# A Nanobody Against a STAS Domain-Containing Protein, Swap by Swap

The target is a STAS domain-containing protein from Paracoccaceae, and the binder is a nanobody. Every structure and every binding outcome described here was computed; none was measured.

Target sequence: MVSGISLPENLDLGGASAFAEQLLGLRGENLGLDASAVQRLSGVGLEVLVAAALQWRADGKALEIIGWSEAALQALETLGASPSELFDEV

Starting binder sequence: EVQLQASGGGLVQAGGSLRLSCAASRSLSDFFLMGWYRQAPGKQRELVASIFRGGGPLYPDSVKGRFAISRDNAENTVYLQMNSLKPEDTAVYYCNTVRRGLREFWGQGTQVTVSS

The two are predicted to dock like this:
């Protein structure tokens, strides 16, 4: 079973904490995250996404992030990462 | 395979400082995320500091302004400088790195004890 939600526009200091709490409530199922609306992604926001991906893997469930906005891609590049490096299995 | 060797813990008086070291068996450029966690008796492990390969460091409010994470790429070592230590900082401290594909690696813990 696959559920999906949109990432918030602001995955920065305040938005990241609220989103982390939302994710805890969705554990137990495969989950898709739509990154197309993201306007700001900070290091705190990326930490939340990395932690979530690790948690879903530990739960034996899939977490997929798709549709990365241009702003999000730029933020990832600035932080030294790319979607495929971080979230695709090799 | 990645090996992480954490060291530098010990007993220190409140208000004092310690510097933890985490030596990696591979170049730090192989890790997109490096961090320090701690676990006090009866508590869950919590993040204390992290740093992305391309980004500045991140800290929870409980240590912000007192702790500083840094790295030395030439020595393949990540550091945690801990200042103004409080008894509440007493814990086992662990370093962690994350490689491509979200592959995590953890060091052995090093005990930090802060006496009043």
């Amino acid at each position: 079973m696959v559920s999906g939600i949109s990432l918030p526009e602001n995955l920065d200091l305040g938005g990241a904490s609220a989103f982390a709490e939302q994710l805890l409530g969705l554990r137990g199922e495969n989950l898709g995250l739509d990154a197309s609306a993201v306007q700001r992604l900070s290091g705190v926001g990326l930490e939340v996404l990395v932690a979530a991906a690790l948690q879903w893997r530990a739960d034996g469930k899939a977490l997929e992030i798709i549709g990365w906005s241009e702003a999000a891609l730029q933020a990832l590049e600035t932080l030294g990462a790319s979607p495929s490096e971080l979230f695709d299995e090799v | 395979e990645v090996q992480l060797q954490a060291s530098g813990g010990g007993l220190v008086q409140a208000g004092g400082s310690l510097r933890l070291s985490c030596a990696a068996s591979r170049s730090l450029s192989d890790f997109f995320l490096m961090g320090w966690y701690r676990q006090a008796p009866g508590k869950q492990r919590e993040l204390v500091a992290s740093i992305f390969r391309g980004g500045g460091p991140l800290y929870p409010d409980s240590v912000k302004g007192r702790f500083a994470i840094s790295r030395d790429n030439a020595e393949n070592t990540v550091y945690l400088q801990m200042n103004s230590l409080k008894p509440e900082d007493t814990a086992v401290y662990y370093c962690n790195t994350v490689r491509r594909g979200l592959r995590e690696f953890w060091g052995q813990g090093t005990q930090v004890t802060v006496s009043s």

## 1. L33K

My guess, going by the prediction, was that L33K weakened binding. Position 33 sits in the binder's CDR1, where Leu33 lay lightly against the target's Glu47 and Val50. Lys33 could not be placed with confidence, so any contact with Glu47 stayed uncertain. Lysine offers a charge that could attract Glu47, but it is a poor match for the apolar Val50, which may be why the swap did not pay. The parent kept Leu33.

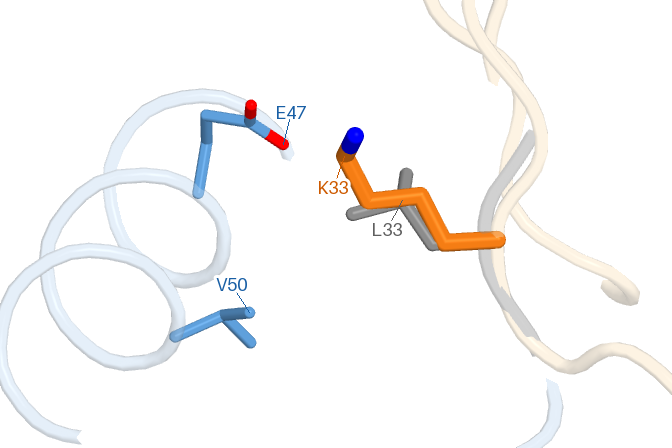
Close-up of L33K, with the old side chain in gray, the new one in orange and the target's Glu47 and Val50 in blue. Only one of the repeated predictions is pictured each time, with dashes for its possible hydrogen bonds; a bond that most other predictions lack is treated as absent in the text.

## 2. F52M

Modeling suggested that, upon F52M, the binder lost a great deal of affinity for the target. Phe52, in CDR2, covered the target's Gly43, Leu46, Glu47 and Leu79. The model gave no reliable position for Met52, so none of those contacts could be counted on. Methionine is also apolar, but it is flexible and has no flat ring; that may make it a weaker cover for this patch. Phe52 stayed in the parent.

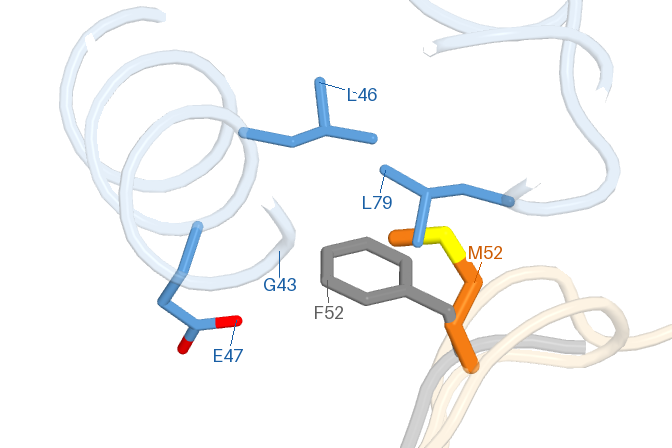
Close-up of F52M, with the variant laid onto the earlier design's pose and the target's Gly43, Leu46, Glu47 and Leu79 drawn.

## 3. E104L

The predicted outcome of E104L for engagement of the target was essentially no change. Position 104 is in CDR3, and both Glu104 and Leu104 rested against the target's Leu54. Elsewhere, the binder's Phe32 picked up Gly80, Ala81 and Glu85, while its Arg53 lost a salt bridge with Glu85. Those apolar gains and the lost charge pairing may roughly have cancelled. The swap was not carried forward, so the parent still had Glu104.

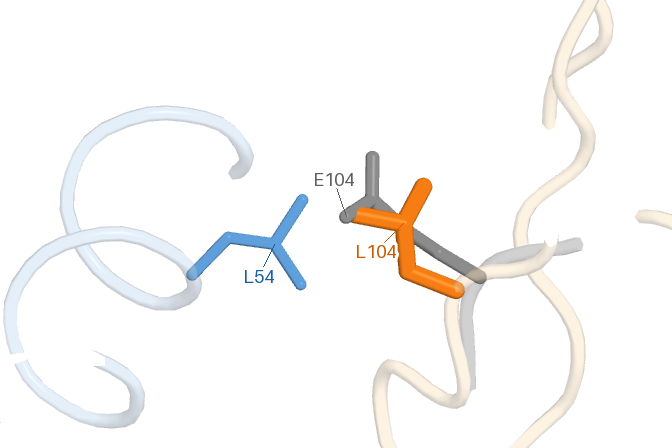
Close-up of E104L, with the target's Leu54 drawn.

## 4. G55P/E104D

Entry — G55P/E104D, binder against the target: a large predicted regression from the parent. Gly55, in CDR2, had only brushed the target's Thr78 and Leu79, and Glu104 had rested on Leu54. Neither Pro55 nor Asp104 could be placed confidently. Proline is far more rigid than glycine, which may have disturbed the loop, and aspartate is shorter than glutamate. Because the two swaps arrived together, the loss cannot be assigned to either. Both were dropped.

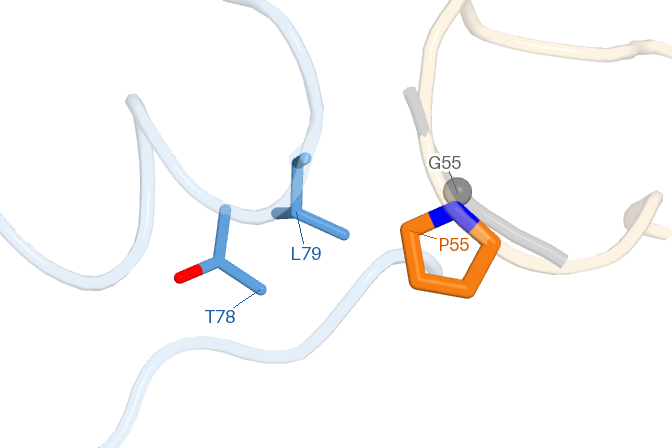
Close-up of G55P, with the target's Thr78 and Leu79 drawn.

## 5. R99G

Summary line: R99G and predicted binding to the target. Direction: upward. Arg99, in CDR3, had no lasting contact with the target, and Gly99 came only lightly near Glu85. The changes lay next door: the binder's Phe32 reached Ala81, and its Arg100 formed a salt bridge with the target's Asp88. Removing a long side chain that held nothing may have given its neighbors more freedom to settle. Gly99 was carried forward into a new parent.

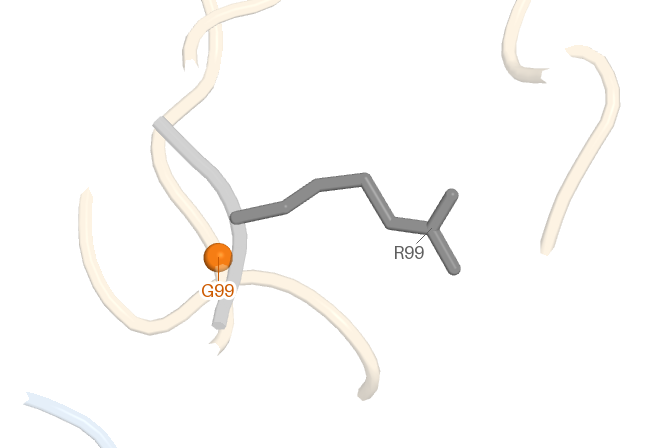
Close-up of R99G, where no target residue is close enough to be drawn.

## 6. P57T/L58V

According to the prediction, P57T/L58V made the binder better at holding the target. Both positions are in CDR2. Residue 57 touched nothing on the target before or after. Leu58 had lain against Gly43, Val44 and Glu47; Val58 kept the first two and gave up Glu47. Meanwhile the binder's Phe32 and Leu102 both gained contact with the target's Val50. Valine's smaller apolar side chain may suit this spot, but the pair was tried only together, so the credit stays shared. Both swaps joined the parent.

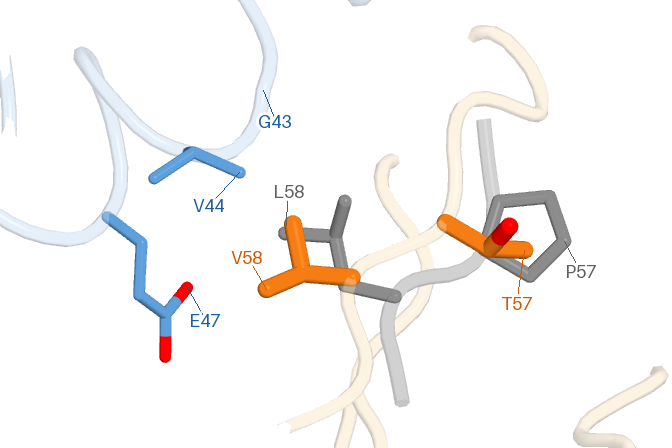
Close-up of P57T/L58V, with the target's Gly43, Val44 and Glu47 drawn.

## 7. G54A

My guess, again from the prediction, was that G54A weakened binding badly. Gly54, in CDR2, shared a backbone-to-backbone hydrogen bond with the target's Leu79. Ala54 kept that bond and even added side-chain contact with Leu79, so the contacts do not explain the loss. One possibility is that there was little room for the extra methyl group. The parent kept Gly54.

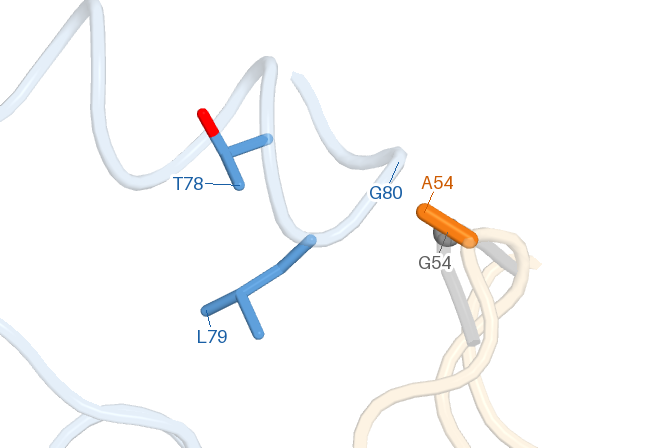
Close-up of G54A, with the target's Thr78, Leu79 and Gly80 drawn.

## 8. G99D

Modeling suggested that, upon G99D, the binder lost much of its affinity for the target. This swap returned to the CDR3 position opened up in step 5, where Gly99 lay lightly near Glu85. Asp99 had no dependable position in the model. Aspartate is negative, as are the target's nearby Glu85 and Asp88, so repulsion between like charges is a plausible cause. Gly99 remained.

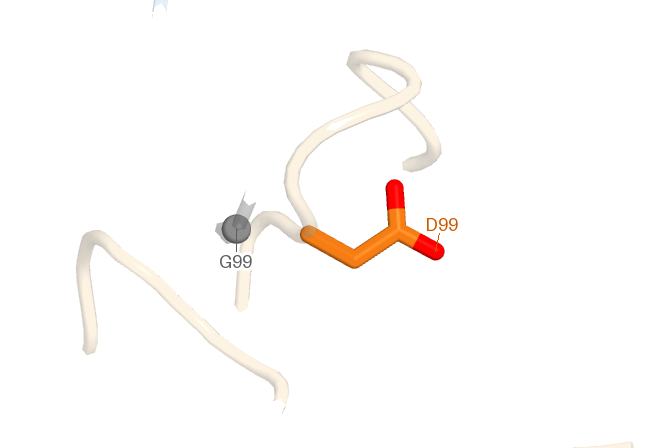
Close-up of G99D, where no target residue is close enough to be drawn.

## 9. L33R

The predicted outcome of L33R for engagement of the target was a loss. In this parent, Leu33 rested on the target's Glu47. Arg33 held that contact and added a salt bridge to the same residue, yet the binder's Leu102 let go of Val50. A new charge pair, then, is not automatically a gain: it may not have repaid the lost apolar contact. With L33K also predicted to be worse, neither positive side chain improved on leucine here. Leu33 stayed.

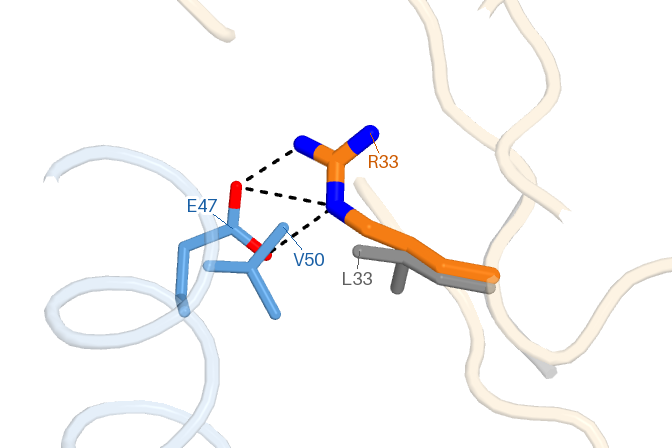
Close-up of L33R, with the target's Glu47 and Val50 drawn.

## 10. R53S/G101E

Entry — R53S/G101E, binder against the target: a large predicted regression from the parent. Arg53, in CDR2, had been busy, with a backbone-to-backbone hydrogen bond to Leu79, a side-chain hydrogen bond to the backbone of Gly80, and a salt bridge to Glu85. Gly101, in CDR3, had bonded through its backbone to Arg57 and Glu85. In the variant the whole binder settled in a different pose: Ser53 grazed Leu54, and Glu101 bonded through its backbone to Gln55. Serine, short and uncharged, cannot replace arginine's salt bridge, but the two swaps cannot be separated. Neither was kept.

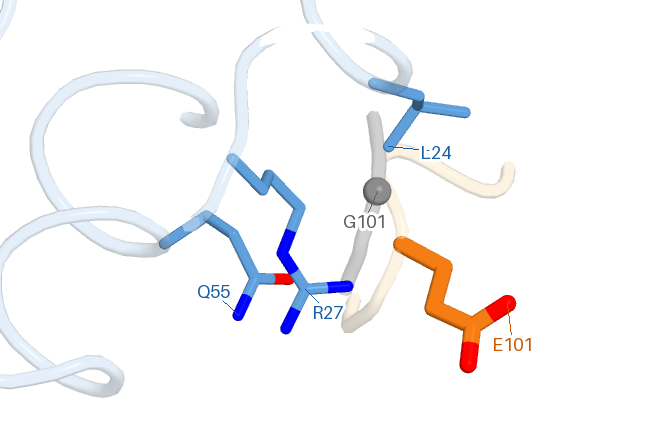
Close-up of G101E, with the old binder laid onto the new pose and the target's Leu24, Arg27 and Gln55 drawn.

## 11. F32L

Summary line: F32L and predicted binding to the target. Direction: downward, and by a large margin. Phe32, in CDR1, touched the target's Val50, Ala81, Glu85 and Leu86. Leu32 held on to Glu85 and Leu86 but lost Val50 and Ala81. The binder's Leu102 gained Phe87, which evidently did not make up the difference. The lost apolar contacts may account for the drop. Phe32 stayed in the parent.

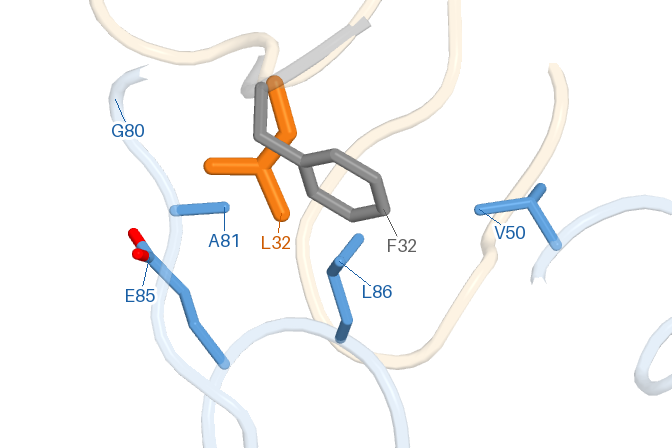
Close-up of F32L, with the target's Val50, Gly80, Ala81, Glu85 and Leu86 drawn.

## 12. V58I/G99R

According to the prediction, V58I/G99R made the binder far worse at holding the target. Ile58 kept Val58's contacts with Gly43 and Val44 and added Glu47, while Arg99 found no lasting partner. The binder's Leu102 also gained Phe87. On paper the contacts grew, so they do not explain the result. The long arginine may have been a burden, but this pairing alone cannot show that. The parent retained Val58 and Gly99.

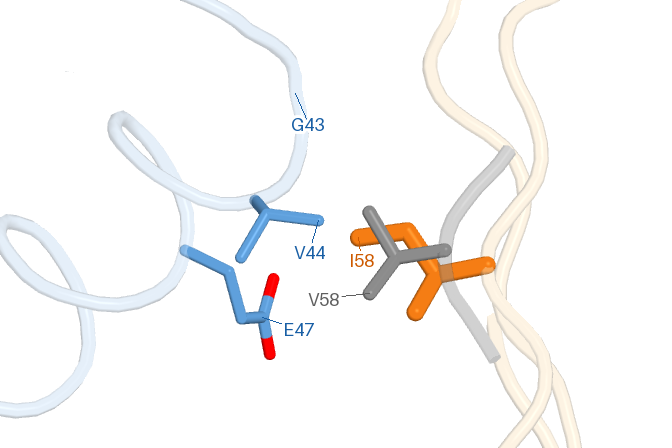
Close-up of V58I, with the target's Gly43, Val44 and Glu47 drawn.

## 13. G101T

My guess, on the model's evidence, was that G101T weakened binding. Gly101's backbone bonded to the target's Arg57 and to the backbone of Glu85, and Thr101 preserved both bonds. The listed contacts therefore leave the loss unexplained. Threonine does bring a bulkier side chain to a tight backbone contact, and crowding is a reasonable suspicion. Gly101 stayed.

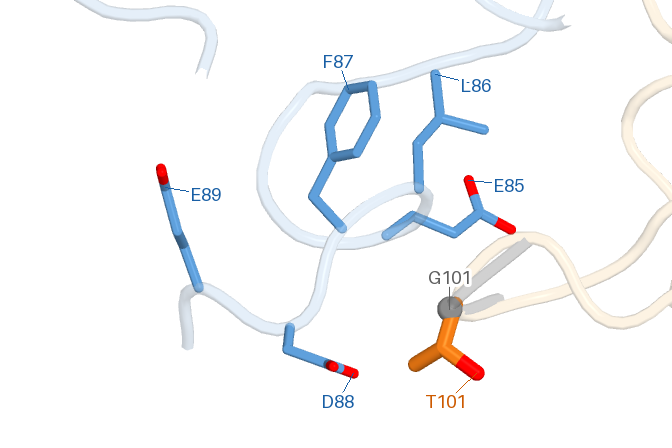
Close-up of G101T, with the target's Glu85, Leu86, Phe87, Asp88 and Glu89 drawn.

## 14. G99R

Modeling suggested that, upon G99R, the binder lost affinity for the target. This put back the starting residue, now in the improved parent. Arg99 again had no steady contact, and the binder's Phe32 lost its hold on Ala81. The result mirrors step 5, and suggests that a bulky side chain here disturbs its neighbors. It also makes Arg99 a likely contributor to the loss in step 12. Gly99 was retained.

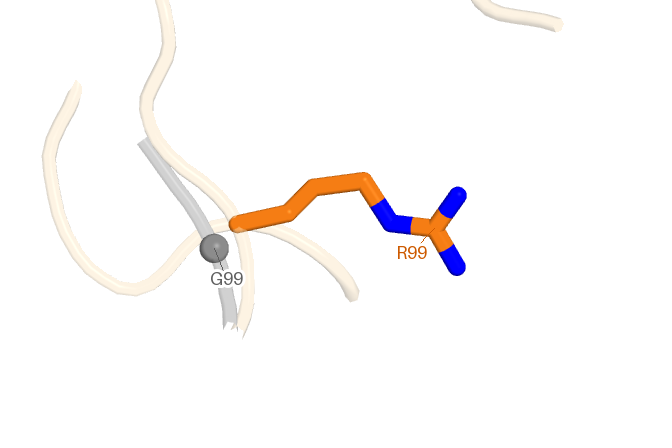
Close-up of G99R, where no target residue is close enough to be drawn.

## 15. F32L/G99R

The predicted outcome of F32L/G99R for engagement of the target was a loss, though a smaller one than F32L gave alone. Leu32 again kept Glu85 and Leu86 while missing Val50 and Ala81, and Arg99 again held nothing. This time the binder's Leu102 gained contact with Leu54 and a backbone-to-backbone hydrogen bond with Leu86, which may have softened the damage. Swaps do not always add up simply. Neither was carried forward.

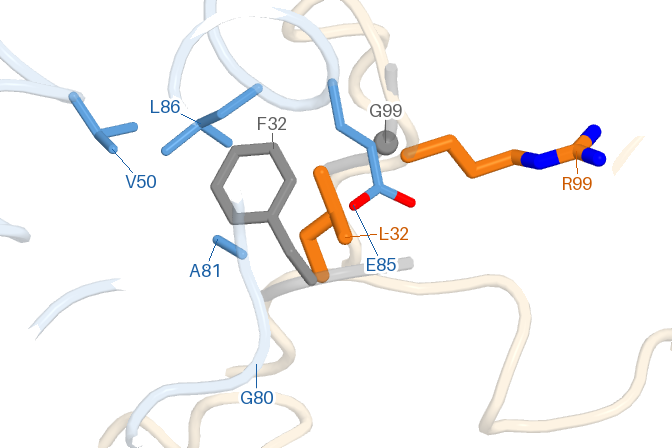
Close-up of F32L/G99R, with the target's Val50, Gly80, Ala81, Glu85 and Leu86 drawn.

## 16. L102N

Entry — L102N, binder against the target: a large predicted regression from the parent. Leu102, in CDR3, reached into an apolar group formed by the target's Val50, Ala53 and Leu86, with a backbone hydrogen bond to Arg57. Asn102 kept the Arg57 bond and Leu86, and its side chain added a hydrogen bond to Leu86's backbone, but Val50 and Ala53 were lost. A polar side chain is probably a poor fit for such greasy surroundings. Leu102 stayed.

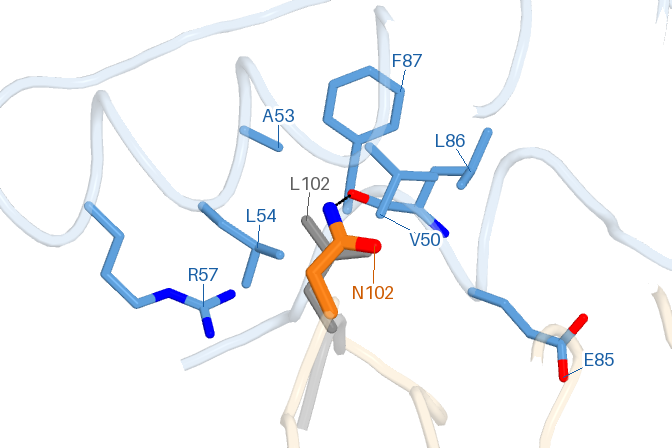
Close-up of L102N, with the target's Val50, Ala53, Leu54, Arg57, Glu85, Leu86 and Phe87 drawn.

## 17. F32V

Summary line: F32V and predicted binding to the target. Direction: upward. Val32 kept Ala81 and Leu86 but gave up Val50 and Glu85. In CDR3, Gly101 and Leu102 each gained a backbone-to-backbone hydrogen bond with the target's Leu86, and Leu102 exchanged Val50 for Phe87. Unlike Leu32, the smaller Val32 held on to Ala81; that, with the new backbone bonds, may be why it fared better. Val32 was carried forward.

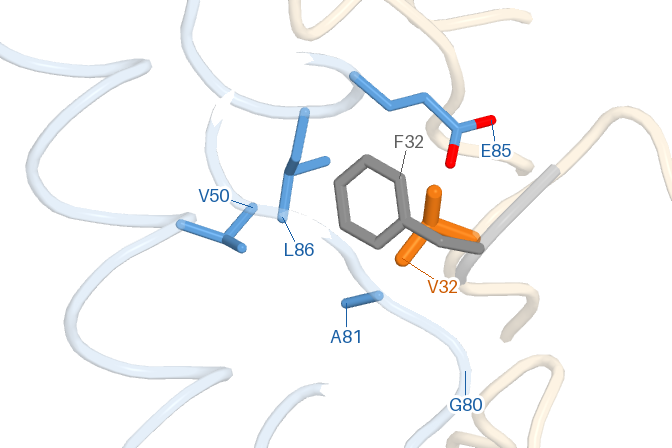
Close-up of F32V, with the target's Val50, Gly80, Ala81, Glu85 and Leu86 drawn.

## The best design

The overall best was this last parent, carrying F32V, P57T, L58V and R99G. It was predicted to bind far better than the starting design.

Final binder sequence: EVQLQASGGGLVQAGGSLRLSCAASRSLSDFVLMGWYRQAPGKQRELVASIFRGGGTVYPDSVKGRFAISRDNAENTVYLQMNSLKPEDTAVYYCNTVGRGLREFWGQGTQVTVSS

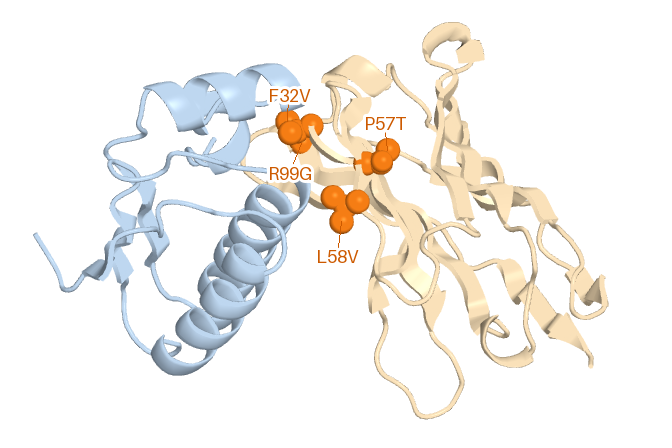
The whole final complex, with the target in pale blue, the binder in pale orange and the side chains that differ from the start as orange spheres.

## What this target wants from a binder

The predictions favor an apolar core flanked by a few well-placed polar contacts. Leu102 anchors CDR3 among Ala53, Leu86 and Phe87, and asparagine was a poor substitute. Phe52 covers Gly43, Leu46 and Leu79, and methionine did not replace it. At position 32, valine did best, phenylalanine was workable, and leucine lost ground both times it was tried. Position 33, beside Glu47, favors neutral leucine over lysine or arginine, despite the nearby negative charge.

Arg53 pairs with Glu85 and also bonds to Gly80, so it looks worth keeping, although its only replacement came alongside a second swap. Arg100, near Glu85, was never varied.

Small residues matter where the loops run close to the target. Glycine was favored over alanine at 54, threonine at 101, and both arginine and aspartate at 99. Proline at 55 is suspect, but was never tested alone. Thr57 and Val58 helped as a pair, with their shares unknown. Position 104 tolerated either glutamate or leucine against Leu54.

The predictions advise against bulk at the glycines, negative charge near Glu85 and Asp88, and polar side chains in the apolar core. They also caution against counting contacts: several swaps kept or gained them and were still predicted to bind worse.